Side chains for a minibinder against a sigma 70 region 4 protein

An arginine on one of the target's helices stands out at this site, held between two acidic side chains of the starting binder. The target is an RNA polymerase sigma factor 70 region 4 type 2 domain-containing protein from Amycolatopsis, and its partner is a 67-residue minibinder.

Target sequence: MTTGSPTRPVASWRPAETDLPGRMLTLVYRVAMQTGRSQRTSTALCRRVLAAAPEVDRRCRNAAAERQVRARVLVALRADLAPRIERARLDAALHDAVLLDEVAQLPPRQRFALWSTAVDRLTTAELATRTGWTPPQIARLLRAALRTVTSGATLPE

Starting binder: MTNKELEEFIDAFEKAGSKEERKAVVEEAKKAHEEAKKSGVFSSGKIYYYASEPIQKLVIHLLELLA

Folding the sequences together gives this model.
């Protein structure tokens, strides 16, 4: 946990935490809040889910291994929330959280380019004007980001 | 639309040799997305095999932007 910056938005394109445990706490909290859980209930849910997925504390050798641990967290989270939340709403929240976790792990320029065009709806020309990047550079960043998020943003069975 | 089919659209876009070919790939992806919406494939219990609606929309948006 970073000292002095606890109020930085979790959805910021400059995330404060990149380690697996911190990312999983953010993921669980995001789903809980998106599905209408209170802050207190969300904290309790985080504790239960991470206790059910102790693999989160395990050192992973690569991104694929981390994604397997994330899948375990998602299974535990879905099981905990399924009795209280409509399936389609829960699945939508889980998909959003996985996508945002992949986006948060992108290199900074890829993440900013993706966020600016997908969320803020800038054209490549508008982004080039704001950043000083060239349109070809922006295209390369967006293609790389696209490859990463499409390969990684899946839910477990 | 499966995750594999989505990746195939991205591959086809990158291999396209003209702006017209890139736009054609985008239109095919849009068609596949609309068929997935009609069939309800996104909401199936076998999420592992199918691309989510947000991912399909993101891919189409970015390919259209890049075309």
């Amino acid at each position: 946990m970073t000292t002095g910056s606890p109020t930085r938005p979790v959805a910021s394109w400059r995330p404060a935490e990149t380690d697996l445990p911190g990312r999983m706490l953010t993921l669980v909290y995001r789903v809980a809040m998106q599905t209408g859980r209170s802050q207190r209930t969300s904290t309790a849910l985080c504790r239960r889910v991470l206790a059910a997925a102790p693999e989160v504390d395990r050192r992973c050798r690569n991104a694929a291994a981390e994604r397997q641990v994330r899948a375990r967290v998602l299974v535990a989270l879905r099981a905990d929330l399924a009795p209280r939340i409509e399936r389609a709403r829960l699945d939508a929240a889980l998909h959003d959280a996985v996508l945002l976790d992949e986006v948060a792990q992108l290199p900074p320029r890829q993440r900013f380019a993706l966020w600016s065009t997908a969320v803020d709806r800038l054209t490549t020309a508008e982004l080039a004007t704001r950043t000083g990047w060239t349109p070809p550079q922006i295209a390369r960043l967006l293609r790389a980001a696209l490859r990463t998020v499409t390969s990684g943003a899946t839910l477990p069975e | 639309m499966t995750n594999k089919e989505l990746e195939e659209f991205i591959d086809a876009f990158e291999k396209a040799g003209s702006k017209e070919e890139r736009k054609a790939v985008v239109e095919e992806a849009k068609k596949a997305h609309e068929e997935a919406k009609k069939s309800g494939v996104f909401s199936s219990g076998k999420i592992y095999y199918y691309a989510s609606e947000p991912i399909q929309k993101l891919v189409i948006h970015l390919l259209e932007l890049l075309a």

All structures and changes in binding described here are computed, not measured.

That arginine is target R147, which forms salt bridges with D11 and E14 on binder helix 1. Binder helix 3 lies along a largely hydrophobic surface that includes target L99, L114, L142 and L146, and the loop before it reaches target H95. Each round makes one or more swaps in the running best, initially the starting binder, and they carry forward only if the variant ranks higher.

Is the L66->F variant an improvement over the running best? No, it is a predicted step backward. Binder L66, at the end of helix 3, rests against target A139 and L142, while the phenylalanine variant cannot be placed reliably on the target. Both side chains are hydrophobic, so the ring's size or shape is the likely problem.

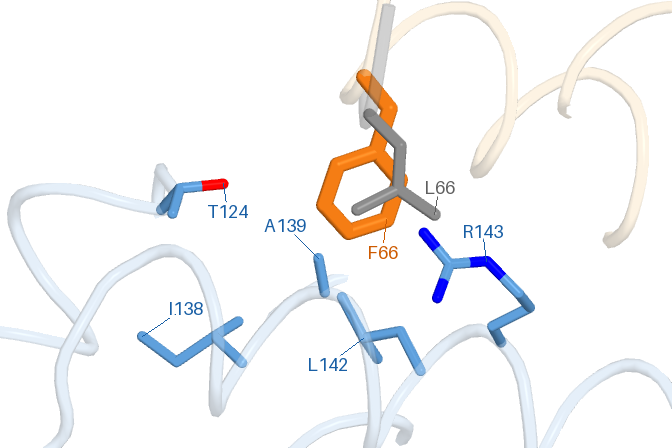
L66->F near target A139, L142 and R143, with the old side chain gray, the new one orange and target residues blue. Only one of the repeated predictions is pictured each time, with dashes for its possible hydrogen bonds; some don't hold up in repeat predictions, and the text doesn't count them.

What's the verdict on N3->Q, I10->S and D11->W? Unfavorable: predicted binding is weaker. On binder helix 1, N3 grazes target T154, I10 lies against target R147 and T150, and D11 pairs with that arginine. The variant has no dependable bound model. Losing a hydrophobic contact and a charge pair could both hurt, but their effects cannot be separated.

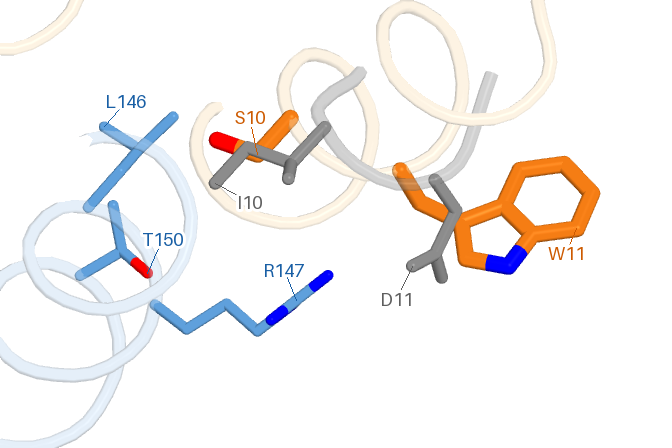
I10->S and D11->W beside target L146, R147 and T150.

Would dropping the variant with I47->W, L62->V and L65->S mean missing a better binder? No, it is predicted to bind about the same, so the running best stands. Where binder I47 made only glancing contact, tryptophan lies against target R78, D91 and L155 and hydrogen-bonds to the aspartate. Binder V62 keeps target L146 but loses L114, and binder S65 trades packing against target T117 and T124 for a hydrogen bond to the latter. Other contacts fade, including binder D11's salt bridge, so gains and losses may cancel.

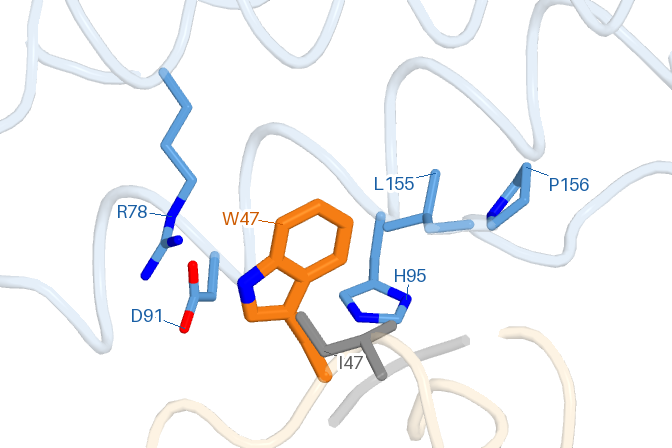
I47->W among target R78, D91, H95 and L155.

Were the binder to carry I10->L and L66->D, how would it fare? Worse than the running best, by prediction, and with no clear docking. Leucine reshapes the side chain facing target R147 and T150, while aspartate brings a charge to nonpolar target A139 and L142. Burying that charge is the likelier cost, though neither swap is tested alone.

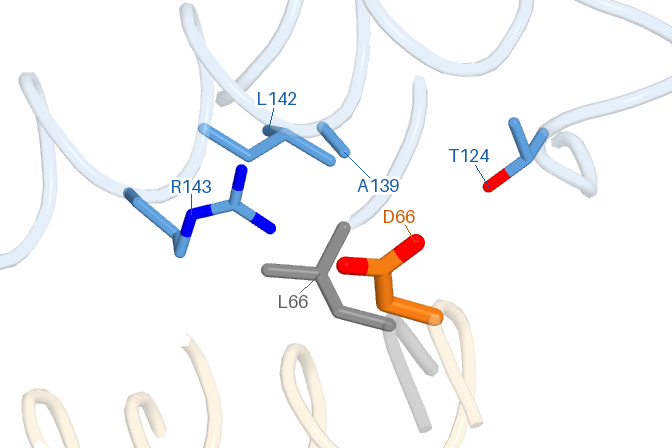
L66->D beside target T124, A139 and L142.

Do I47->S and P54->E make this a better or a worse binder? A far better one in the prediction, and the new running best. Binder S47 sits lightly against target D91 and H95, where isoleucine skimmed target R78, D91, L155 and P156. Binder E54 just reaches target D96, much as proline did. These faint contacts do not explain the gain. Serine may suit its polar neighbors, and removing proline may steady helix 3.

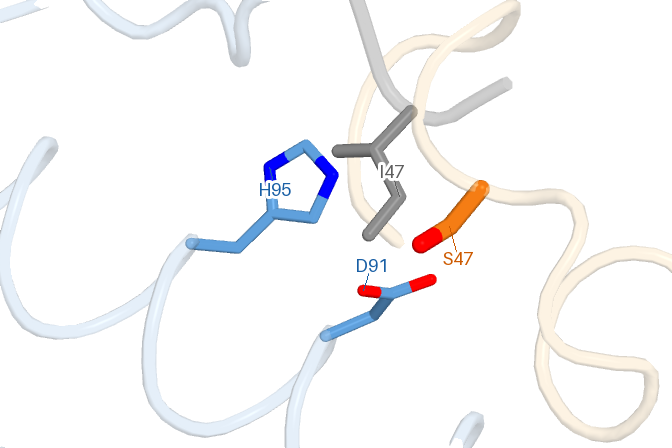
I47->S near target D91 and H95, with the old binder laid onto the new pose.

What's the outcome of S52->Y, I55->N and L58->W? A large reduction in predicted binding, with no trustworthy placement. Beforehand, binder S52 meets target H95, binder I55 meets target L99, and binder L58 sits loosely by target L114 and its hydrophobic neighbors. The large rings may crowd the interface, and polar asparagine is a poor partner for leucine.

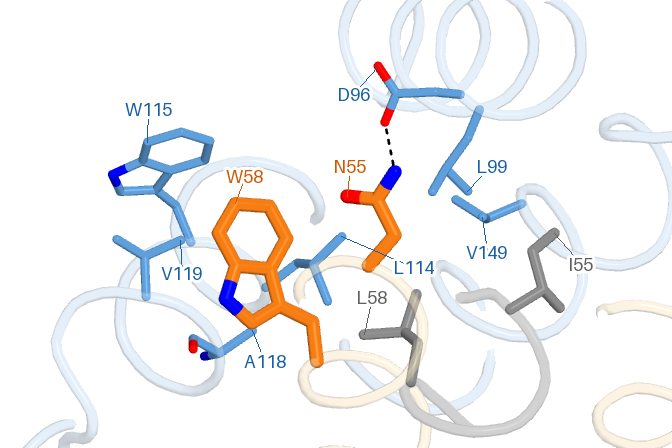
L58->W and I55->N near target L99, L114, A118 and V149.

Does G45->W improve on the running best? No, it is a large predicted step backward. Glycine and tryptophan both only brush target R87, so the contacts offer no explanation. Glycine allows backbone shapes that other residues resist, and the binder's loop may depend on one.

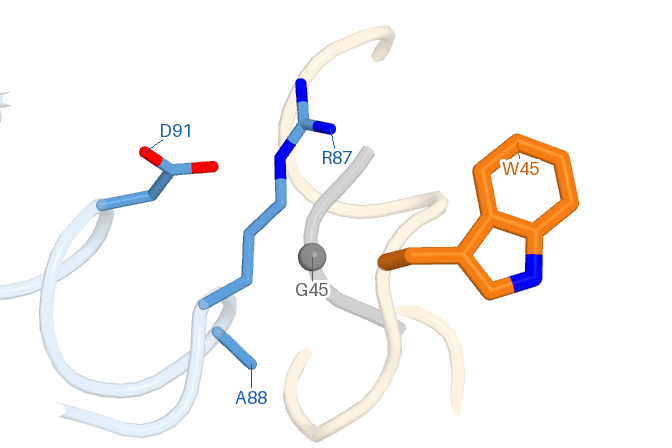
G45->W beside target R87, A88 and D91.

What's the verdict on S43->K? Favorable: predicted binding is stronger, and the swap joins the running best. Like serine, this loop lysine hardly reaches target A88, but binder I55 gains contact with target V149 and T150. The benefit may be indirect, through a shift in how helix 3 sits.

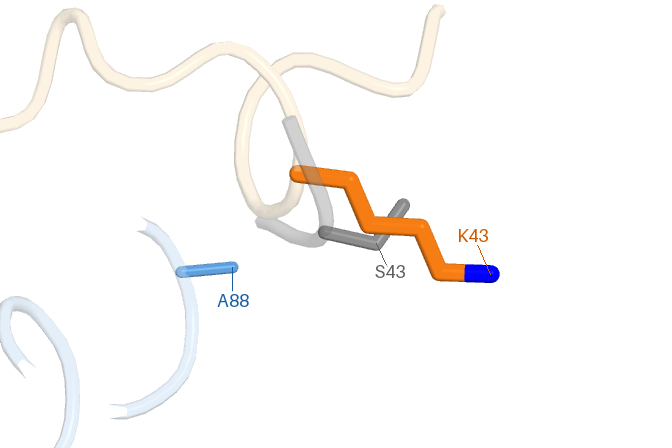
S43->K next to target A88.

Would passing over L6->F mean missing a better binder? No, predicted binding declines sharply. Binder L6 on helix 1 presses against target T150, and with phenylalanine no convincing complex emerges. The rigid ring may not fit between the helices, or may disturb the binder's own packing.

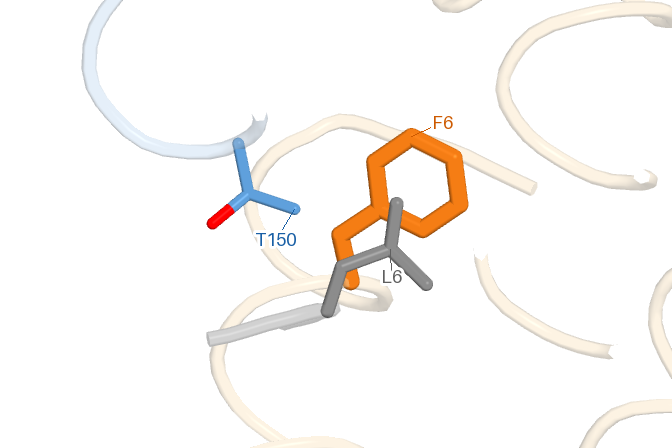
L6->F next to target T150.

How would the binder fare with S47->Y and H61->T? It is predicted to do far worse, and its position becomes uncertain. In the running best, binder S47 now hydrogen-bonds to target D91 and, through its backbone, to target H95. Binder H61 bonds to the backbone of target T117 and leans on target R121. Tyrosine may disrupt the first arrangement, and threonine may be too short for the second.

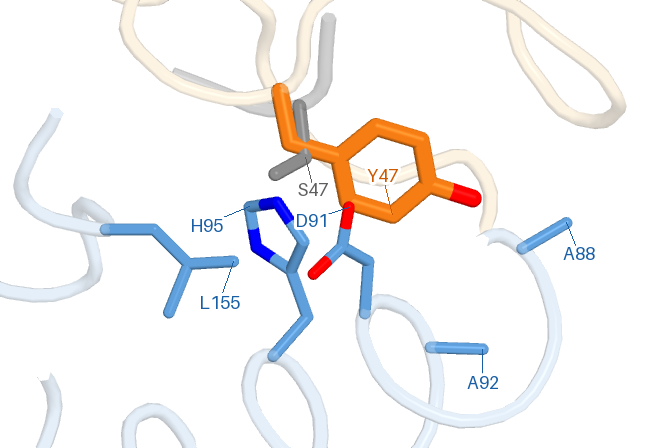
S47->Y among target D91, A92, H95 and L155.

Does L62->I make a better or a worse binder? A better one, as modelled, and it carries forward. Isoleucine keeps leucine's contacts with target L114, T117 and L146 and adds target L142. Binder I55 and V59 also settle against target L99 and L146, respectively. The side chain's size is unchanged, so branching nearer the backbone probably fits this hydrophobic patch more closely.

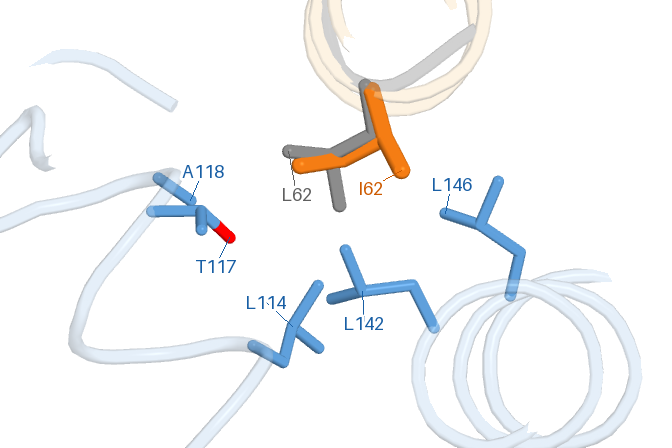
L62->I among target L114, T117, L142 and L146.

What comes of L63->R? A steep reduction in predicted binding. Binder L63 lies against target L146, and the arginine variant finds no reliable seat. A long, charged side chain is probably hard to accommodate on this nonpolar surface, especially with target R143 and R147 on the same helix.

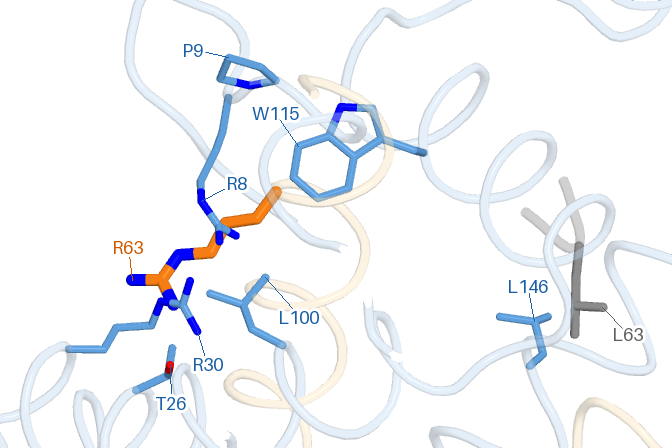
L63->R with target L100, W115 and L146, the variant laid onto the earlier design's pose.

Is the variant with E7->L, D11->W and V59->L an improvement? No, it is a major predicted setback, without a credible bound structure. The swaps alter binder E7's contact with target T150 and S151, remove the acid that binder D11 offers target R147, and enlarge binder V59 against target L146. Both variants carrying D11->W have fared poorly, which casts suspicion on it without isolating it.

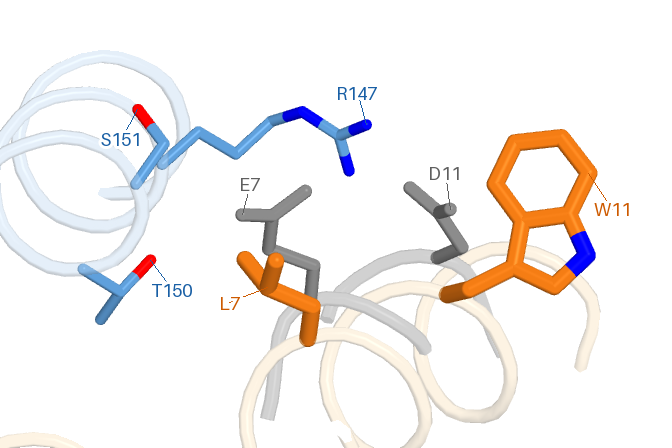
E7->L and D11->W beside target R147, T150 and S151.

What's the verdict on H61->F? Indifferent: no real change is predicted, and histidine stays. Phenylalanine gives up the hydrogen bonds to target T117 and R121 but lies against target A118 and R121, while binder I62 loses touch with target T117. A ring against the arginine may matter more than those bonds.

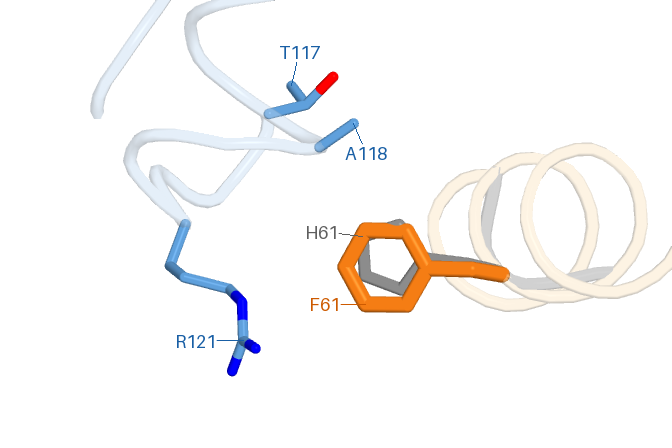
H61->F beside target T117, A118 and R121.

Would leaving out the variant with K57->F, V59->L and H61->D mean missing a better binder? No, computed binding falls a long way, and the docking is unresolved. Binder K57 has no lasting target contact, whereas binder V59 meets target L146 and binder H61 engages target T117 and R121. Aspartate might attract the arginine, but it lacks histidine's ring and hydrogen-bond donor. Either companion swap could also be responsible.

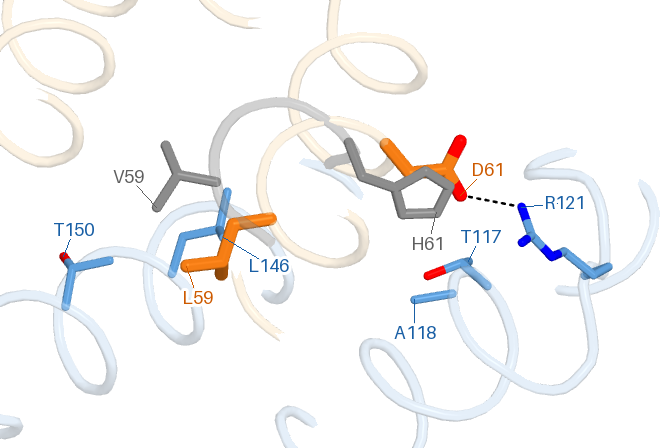
H61->D and V59->L near target T117, R121 and L146.

Were the binder to carry E14->Q, K43->R and L58->V, how would it fare? Far worse, the prediction says. Binder Q14 still meets target R143, but a hydrogen bond replaces the salt bridge to target R147. The shorter binder V58 only skims target L114, where leucine made firm contact, and binder R43 grazes target A88 as lysine did. Binder I62 gains target A118, but binder N3 loses a hydrogen bond to target A153. The lost charge pair and looser packing are plausible causes.

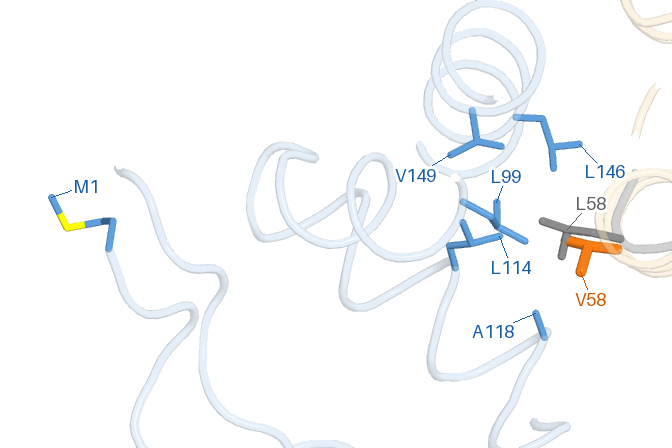
L58->V among target L99, L114, A118 and L146.

Do E7->L, I55->L and L66->I make a better or a worse binder? A better one by prediction, and all three enter the running best. Binder L7 lies along target R147 and T150, where glutamate met target T150 and S151. Binder residue 55 moves from target L99 to T150, and binder I66 keeps target A139 but loses L142. Binder I10, F13 and Y48 gain target T150, R143 and L155, respectively, while binder S47 packs less against target D91. More hydrophobic cover around target T150 may explain the gain, though no single swap can claim it.

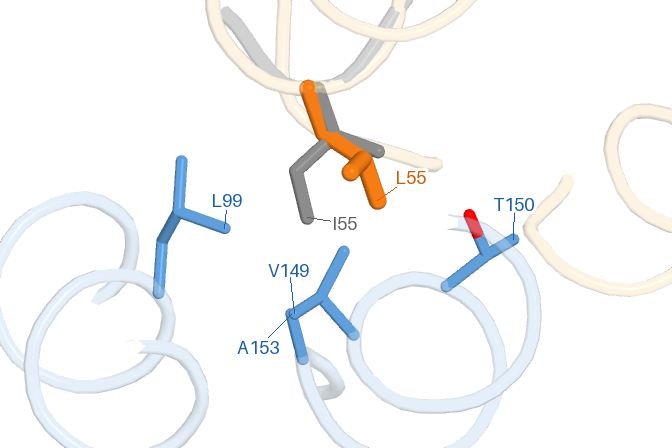
I55->L among target L99, V149, T150 and A153.

What's the outcome of N3->W and I66->W? A large drop in predicted binding, with no well-defined complex. Binder N3 hydrogen-bonds to the backbone of target T150 and A153, a role tryptophan is unlikely to reproduce. Binder I66 rests on target A139, and the earlier phenylalanine result suggests that rings fit poorly there.

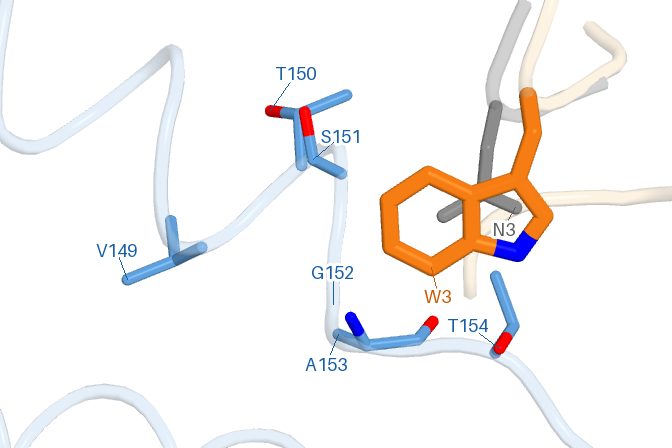
N3->W near target T150, A153 and T154, the variant laid onto the earlier design's pose.

The best design overall carries E7->L, S43->K, I47->S, P54->E, I55->L, L62->I and L66->I. It is predicted to bind far better than the start, and its interface is modelled with confidence.

Its sequence: MTNKELLEFIDAFEKAGSKEERKAVVEEAKKAHEEAKKSGVFKSGKSYYYASEELQKLVIHILELIA

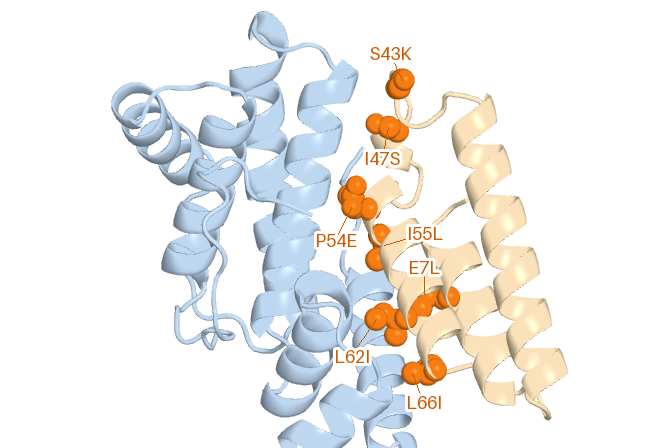
The whole final complex, with the target pale blue, the binder pale orange and side chains that differ from the start as orange spheres.

Against this target, the predictions favor aliphatic side chains at binder positions 55, 58, 59, 62, 63 and 66, covering target L114, A139, L142, L146 and T150. Single swaps support isoleucine at 62 and argue against arginine at 63 or phenylalanine at 66. At binder position 61, either histidine or phenylalanine suits target R121.

On binder helix 1, they favor leucine at 6 and 7 and isoleucine at 10 around target T150, acids at 11 and 14 for target R147, and asparagine at 3 for the target backbone, although only position 6 is tested alone. In the binder's loop, they favor lysine at 43, glycine at 45 and serine at 47, the last in combination with glutamate at 54 on helix 3. The main things to avoid are large rings at binder positions 6, 45 and 66, and charges facing the target's hydrophobic patch.